# Nanobody mutations against ribosomal protein bL12

The target was large ribosomal subunit protein bL12 from the Terrabacteria group, possibly one domain of it. The binding site was mostly helical, with charged side chains surrounding small and aliphatic ones.

Target sequence: MTKEQIIEAVKNMTVLELNELVKAIEEEFGVTAAAPVVVAGGAAAGAEAAAEKTEFDVILADAGAQKIKVIKVVREITGLGLKEAKDLVDNTPKPIKEGIAKEEAEEIKAALEEAGAKVEIK

Starting nanobody: QVQLQESGGGLVEAGGSLRLSCLGSGLTSRLLRRGWFRQAPGKEREFVASISRFSDDTNYADSVKGRFTISRDNAKNTVYLQMSSLKPEDTAVYYCAGESLYRGLVWGQGTQVTVSS

Folding the sequences together gives this model.
């Protein structure tokens, strides 16, 4: 209800939860919400000026300790069979997806990180 | 928390068609695969169809192959089940489900589909 209540709720959200909230707002109002801008400290202005890229690659940098879970996520992301997905996970670093929108790349990164992987978006 | 809401159920004549929708809200990014189950009176809940959140991989129960098509619209957080050539045997409560990495299946509330002869 109050602005302070909304701010407190957002502070307690994970990055994944916040991303889903932004998508819900965009769908509800039929617009694209501007990316949150962090003004304190001044670093956000530099990021805005540099951000011209529209296609991104998701790199599985390291599978981490839970390879079986990472393999499951990779299969869902790529549609590969078990053998092909396992080979990819065993031979990191490897690209998982290439030439996709930033929003999709962030969602894929979040799914792989939930499984314990290290992921880079380039 | 993830919430799933079905819609589009109702009464339809045998041979007819119906499209179910499953709107997701909350942390749907934690779901790897979404799908549909159904439960007829006096029977166990059974798998109908599933689709990957990220790829075009789909899976269908033998009883519905060729008649039902699952699809998704990730921008709308919605999964659809297009049902055609409906039979009285398809009468059931249809549940949307989502598979998470750690918690198994998340369920919707269900929507009734009734196929009259």
């Amino acid at each position: 209800m109050t602005k302070e209540q909304i701010i407190e709720a957002v502070k307690n959200m994970t990055v994944l939860e916040l991303n889903e909230l932004v998508k819900a707002i965009e769908e509800e109002f039929g617009v694209t919400a501007a990316a949150p801008v962090v003004v304190a400290g001044g670093a956000a202005a530099g990021a805005e000026a540099a951000a011209e890229k529209t296609e991104f690659d998701v790199i599985l940098a390291d599978a981490g300790a839970q390879k079986i879970k990472v393999i499951k996520v990779v299969r869902e992301i790529t549609g590969l069979g078990l053998k092909e997905a396992k080979d990819l996970v065993d031979n990191t670093p490897k690209p998982i997806k290439e030439g996709i929108a930033k929003e999709e790349a962030e969602e894929i990164k979040a799914a792989l990180e939930e499984a314990g992987a290290k992921v880079e978006i380039k | 928390q993830v919430q799933l809401q079905e819609s589009g159920g109702g009464l339809v004549e045998a041979g007819g068609s119906l499209r179910l929708s499953c709107l997701g809200s909350g942390l749907t990014s934690r779901l790897l695969r979404r799908g549909w189950f159904r439960q007829a009176p006096g029977k166990e809940r059974e798998f109908v169809a599933s689709i990957s959140r990220f790829s075009d991989d789909t899976n269908y129960a033998d009883s519905v192959k060729g008649r039902f098509t699952i699809s998704r619209d990730n921008a709308k957080n919605t999964v659809y089940l297009q049902m055609s050539s409906l039979k009285p045997e398809d009468t059931a409560v249809y549940y949307c489900a989502g598979e998470s990495l750690y918690r198994g299946l998340v369920w919707g509330q269900g929507t009734q589909v009734t196929v009259s002869s």

All structures and binding effects here are computed estimates that only experiments could confirm. Numbering is sequential along each chain and follows no antibody scheme. Each trial was compared with the parent sequence, meaning the best design up to that point.

## S to T at position 52

Due to S to T at position 52, the predicted interaction was severely undermined. In CDR2, S52 had formed hydrogen bonds with target E76, including its backbone, but the variant could not be placed reliably. Threonine keeps the hydroxyl, so its extra methyl may have crowded a close fit.

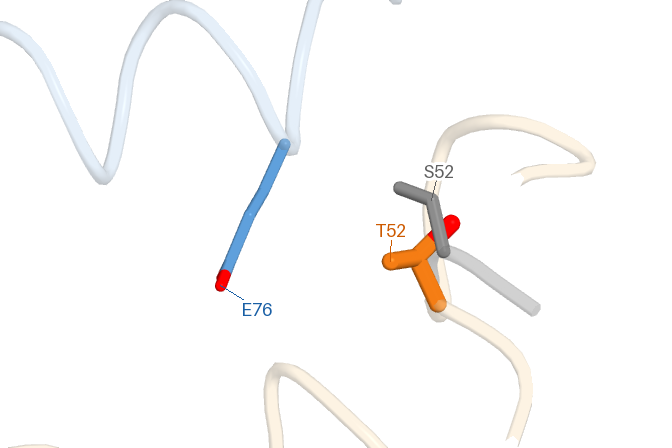
S to T at position 52 beside target E76, with old side chains gray, new ones orange and target residues blue. Throughout, dashed lines are the polar contacts of just the one model drawn; a bond that most other predictions lack is treated as absent in the text.

## R to K at position 33 and Y to L at position 102

These mutations, compared with the parent sequence, were predicted to reduce affinity greatly. R33 in CDR1 had packed and formed a salt bridge with target E76. Y102 in CDR3 had lain against target K69 and E114, hydrogen bonding to the latter's backbone. No dependable pose emerged, and neither mutation could be blamed individually.

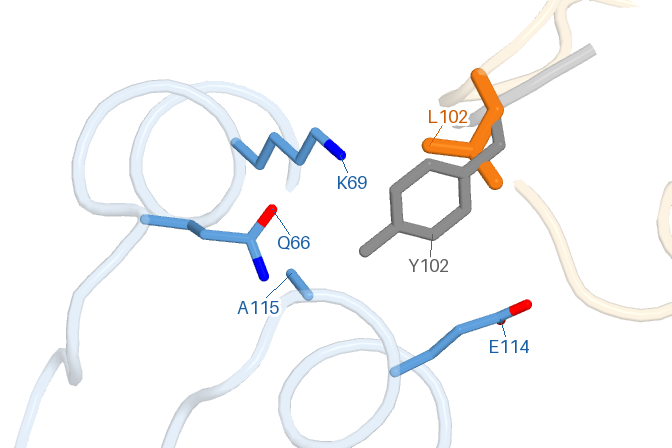
Y to L at position 102 near target K69 and E114.

## L to M at position 27 and L to Y at position 101

Carrying these mutations, the binder was badly impaired in modelled binding. L27 in CDR1 had only grazed target L16, whereas L101 in CDR3 had rested on target K69, V73 and A115. The variant's placement was uncertain. Tyrosine may have been too bulky for that patch, though it was not tested alone.

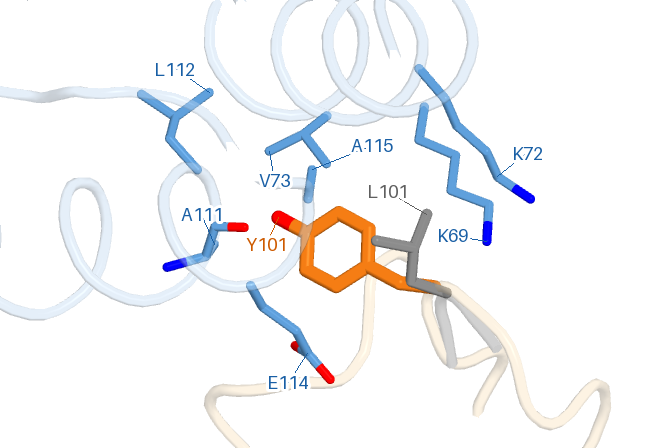
L to Y at position 101, overlaid on the earlier pose near target K69, V73 and A115.

## L to M at position 32 and Y to P at position 102

Due to this pair, the computed interaction was much weakened, with no credible pose. L32 in CDR1 had packed against target K72, V73 and E76. Methionine is more flexible than leucine, and proline restricts the backbone, so either could have disturbed the fit.

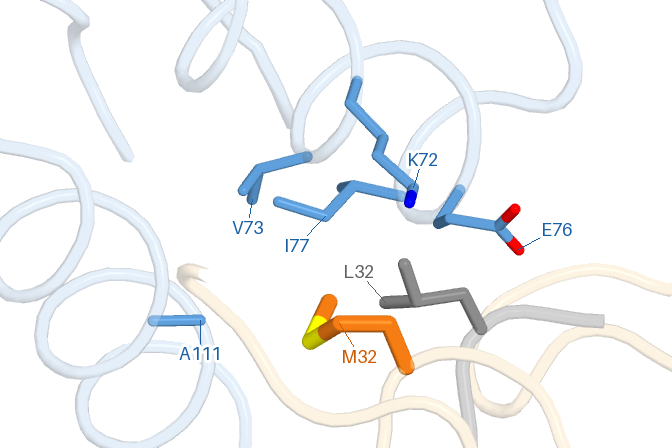
L to M at position 32 near target K72, V73 and E76.

## S to T at position 55

S to T at position 55 was predicted to reduce affinity sharply. S55 in CDR2 had hydrogen bonded to the backbone of target E76, and the variant found no settled position. As at position 52, a branched side chain may have obstructed the close approach that this bond needs.

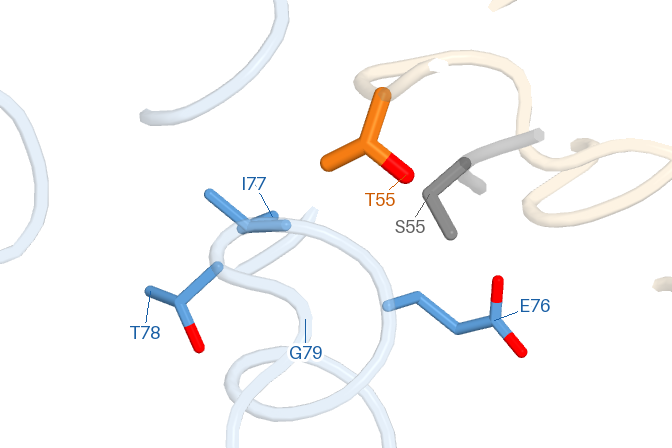
S to T at position 55 beside target residues E76 through G79.

## L to Y at position 32

Carrying Y at position 32, the binder was impaired in predicted binding, and its pose was unresolved. The larger, more polar ring probably suited the surface of target K72, V73 and E76 less well than leucine had.

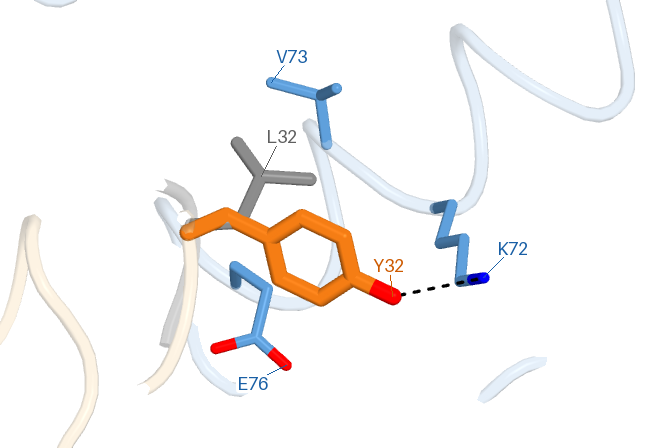
L to Y at position 32 near target K72, V73 and E76.

## F to K at position 54

Due to F to K at position 54, the modelled interaction was heavily undermined. F54 in CDR2 had nestled among target E76, I77, E107, I108 and A111, while the variant lacked a trustworthy pose. Despite the nearby glutamates, a positive charge apparently could not replace a ring covering nonpolar surface.

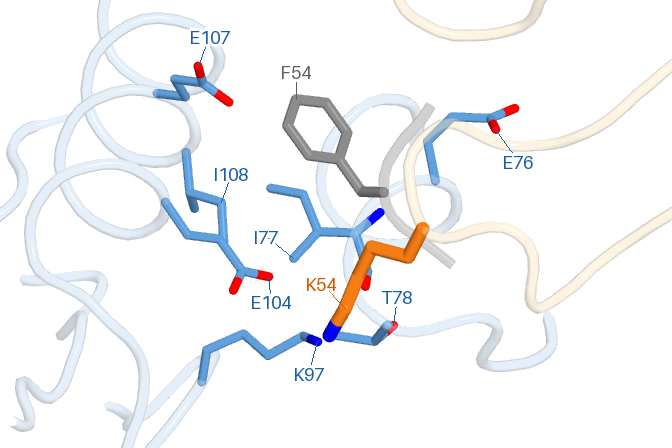
F to K at position 54, overlaid on the earlier pose near target I77, E107 and I108.

## Y to D at position 102

Y to D at position 102 was predicted to roughly preserve affinity. Aspartate exchanged tyrosine's packing and its hydrogen bond to target E114 for a salt bridge with target K69. The trade seemed even, suggesting that the ring was dispensable. The starting design remained the parent sequence.

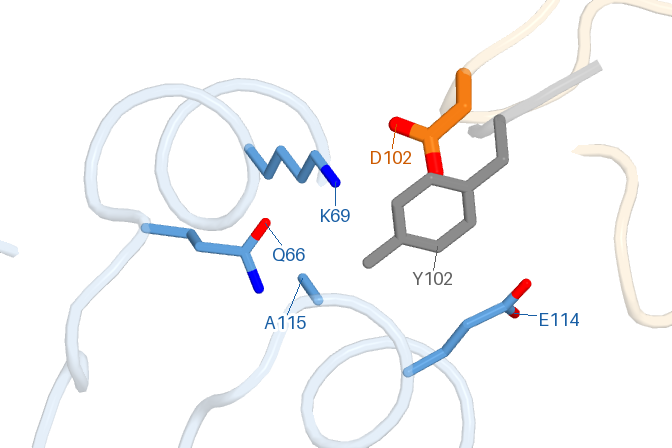
Y to D at position 102 near target K69 and E114.

## S to R at position 100 and Y to N at position 102

Carrying these CDR3 mutations, the binder was improved in predicted binding and became the parent sequence. N102 hydrogen bonded to target K69 in place of tyrosine's contacts, while neither serine nor arginine at position 100 touched the target consistently. Binder R30 lost its salt bridge with target E114. A neutral amide may suit a spot between opposite charges, but the gain belonged to the pair.

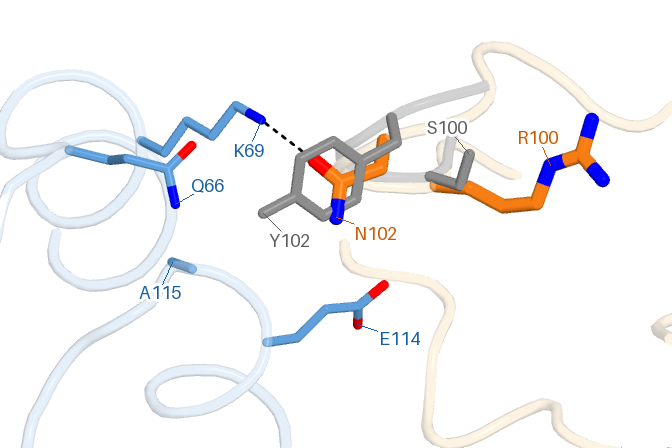
Y to N at position 102 and S to R at position 100, with target K69 and E114.

## R to P at position 53

Due to R to P at position 53, the computed interaction was greatly weakened, and no reliable pose remained. R53 had formed a salt bridge with target E107. Proline removed that charge and may also have distorted CDR2.

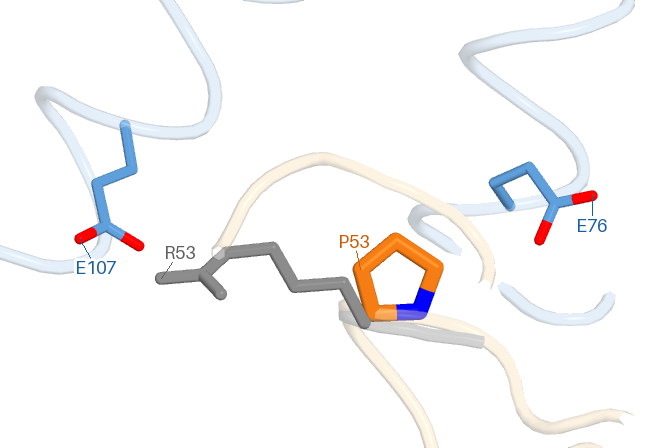
R to P at position 53, overlaid on the earlier pose near target E76 and E107.

## F to M at position 54

F to M at position 54 was predicted to reduce affinity steeply. In this parent sequence, F54 packed against target I77, E107, I108 and A111, with a backbone hydrogen bond to target K97. The variant could not be positioned with confidence. Since methionine is also hydrophobic, the ring's flat, rigid shape probably mattered.

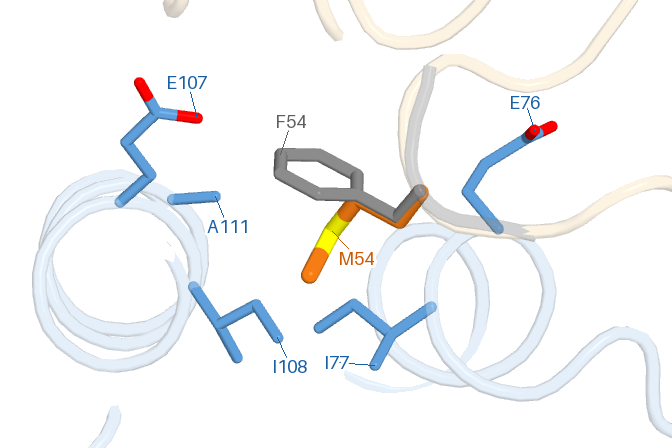
F to M at position 54, overlaid on the earlier pose near target I77, I108 and A111.

## R to Y at position 103

Carrying Y at position 103, the binder was improved in modelled binding, and the mutation was kept. R103 in CDR3 had made no lasting target contact, and tyrosine only brushed target E114. So slight a contact did not explain the gain.

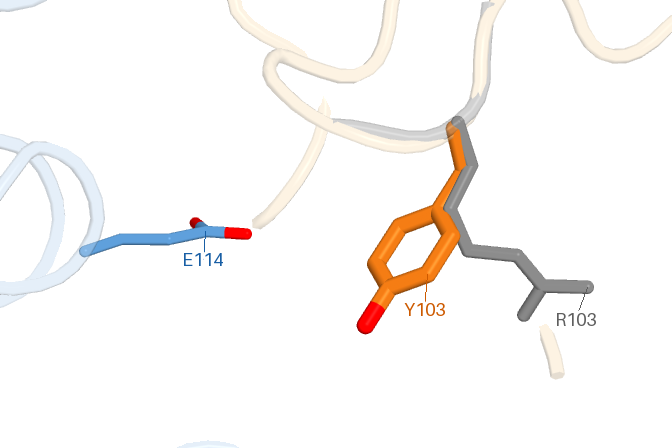
R to Y at position 103 near target E114, with the old binder overlaid on the new pose.

## G to P at position 104

Due to G to P at position 104, the predicted interaction was reinforced, giving a new parent sequence. Neither residue contacted the target steadily, but the pose shifted. Binder R100 gained a salt bridge with target E114, while L101 stopped packing against that glutamate. Proline may have stiffened CDR3 in a shape that presented the arginine.

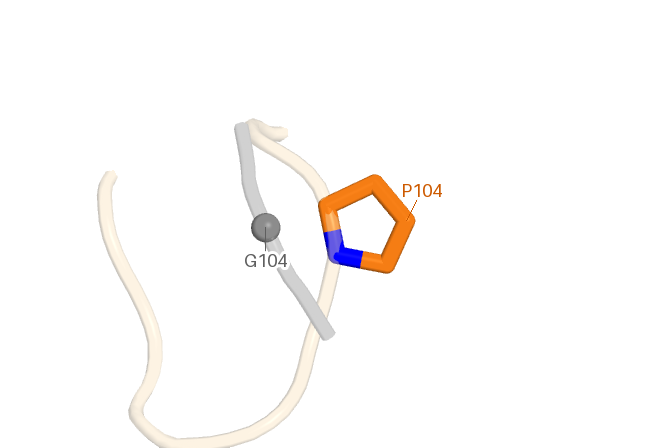
G to P at position 104, with no target residue close enough to draw.

## R to N at position 100

R to N at position 100 was predicted to reduce affinity greatly. The salt bridge with target E114 vanished, and the shorter, neutral asparagine merely skimmed target K72. As the pose moved, binder S29 left target E107. New packing of L32 on target K72 and L101 on target E114 evidently did not compensate.

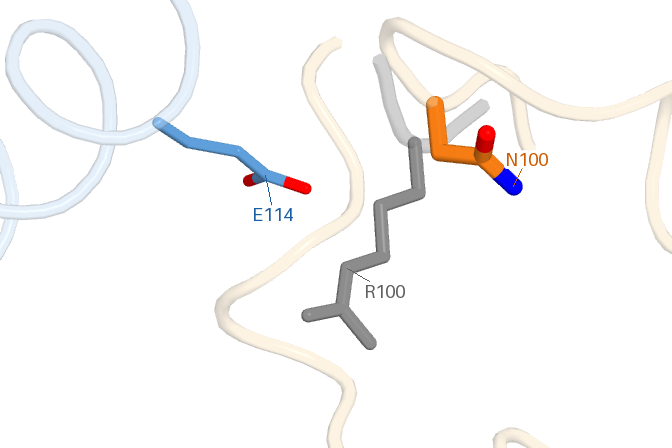
R to N at position 100 with target E114.

## E to G at position 99 and L to F at position 101

Carrying these CDR3 mutations, the binder was severely impaired in computed binding and had no convincing pose. E99 had formed a salt bridge with target K72, although it sat near the like charge of target E76. L101 had packed against target K69 and A115. The lost bridge, a looser backbone or the bulkier ring could each have contributed.

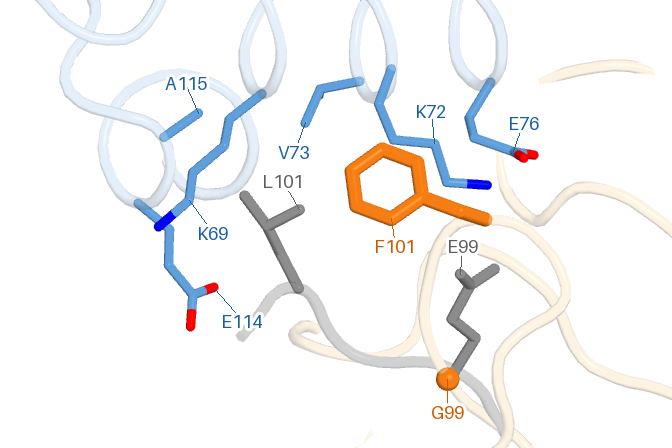
L to F at position 101 and E to G at position 99, overlaid on the earlier pose near target K69, K72 and A115.

## R to K at position 100

Due to R to K at position 100, the modelled interaction was undermined. Lysine kept the charge but held no steady target contact. The pose shifted, and binder L101 moved from target K69 to E114. Together with the asparagine result, this suggested that the bridge to target E114 needed arginine's reach and broad guanidinium group.

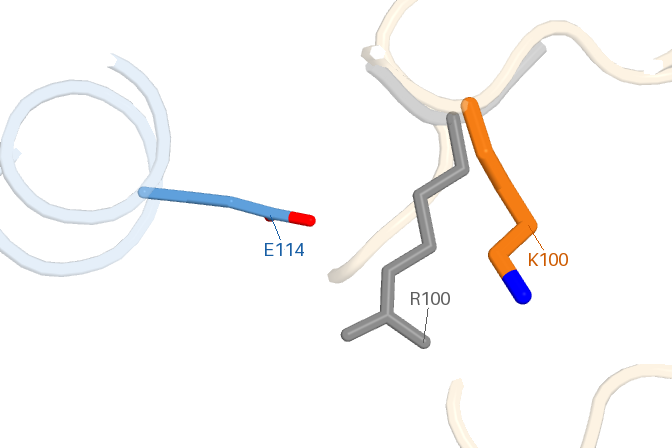
R to K at position 100 with target E114.

## S to R at position 52 and S to N at position 55

These mutations were predicted to reduce affinity drastically, leaving the pose undetermined. Both serines had hydrogen bonded to target E76. The effects were not separable, but, as with the threonines, larger side chains seemed to fit poorly here, even when one offered a complementary charge.

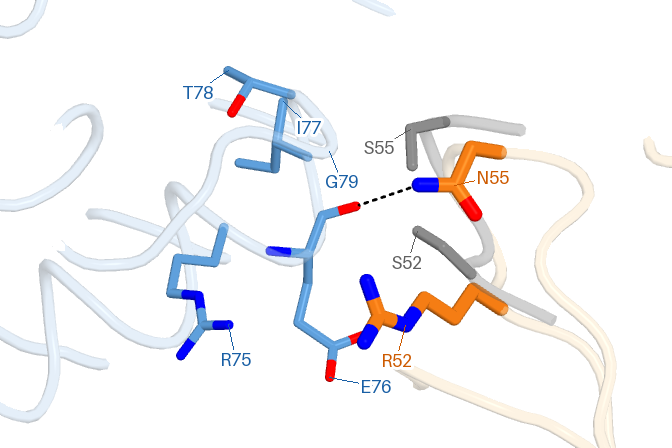
S to N at position 55 and S to R at position 52 beside target residues R75 through G79.

## R to H at position 30 and L to Y at position 32

Carrying these CDR1 mutations, the binder was greatly impaired in predicted binding. R30 had lightly touched target A110 and E114, whereas histidine made no stable contact. Y32 hydrogen bonded to target K72 and packed against K72 and E76, but lost leucine's contact with V73.

In the shifted pose, binder F54 gained packing on target E76 and L101 on E114, and E99 escaped the like charge of E76. However, binder R100 lost its bridge to target E114 and S29 left E107, which probably outweighed those gains.

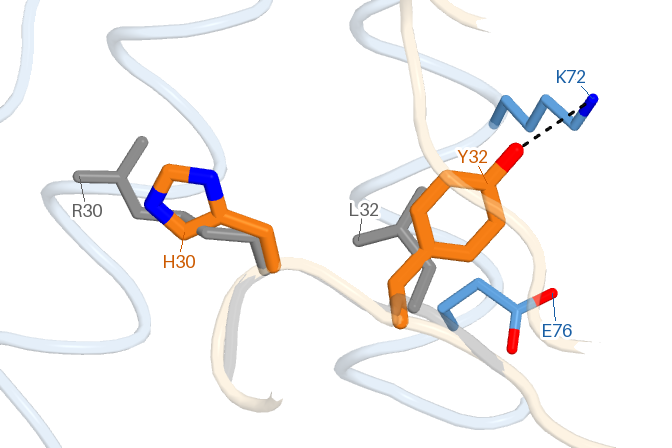
L to Y at position 32 and R to H at position 30 near target K72 and E76, with the old binder overlaid on the new pose.

## The resulting design

The best design carried four CDR3 mutations: S to R at position 100, Y to N at 102, R to Y at 103 and G to P at 104. It was predicted to bind far better than the start, with moderate confidence in the modelled interface.

Final nanobody: QVQLQESGGGLVEAGGSLRLSCLGSGLTSRLLRRGWFRQAPGKEREFVASISRFSDDTNYADSVKGRFTISRDNAKNTVYLQMSSLKPEDTAVYYCAGERLNYPLVWGQGTQVTVSS

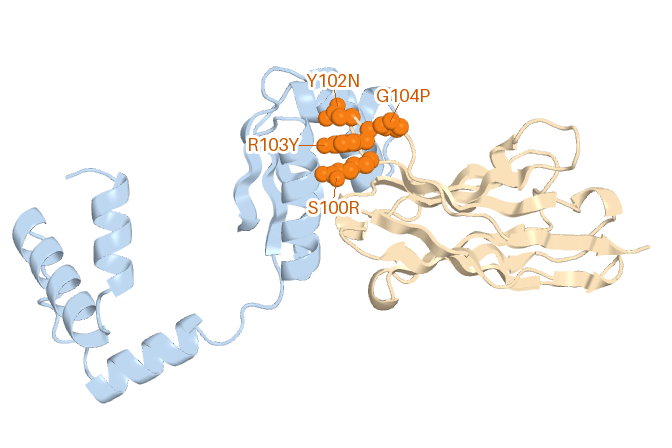
The final complex, with the target pale blue, the binder pale orange and the mutated side chains as orange spheres.

## What this target wants from a binder

The predictions favored surrounding target E76 with binder R33 and small serines at 52 and 55. They favored phenylalanine at 54 over target I77 and I108, and leucines at 32 and 101 against target V73 and A115, respectively. Salt bridges joined binder R53 to target E107, E99 to K72 and R100 to E114. Support for R33, E99 and L101 was less direct, since they were only changed in pairs.

Predicted gains came from CDR3, with asparagine at 102 facing target K69, tyrosine at 103 and proline at 104, the last apparently acting through loop shape. The predictions disfavored enlarging either serine, replacing the ring at 54, and placing proline at 53 or tyrosine at 32. They also disfavored replacing R100, even with lysine, once it had paired with target E114.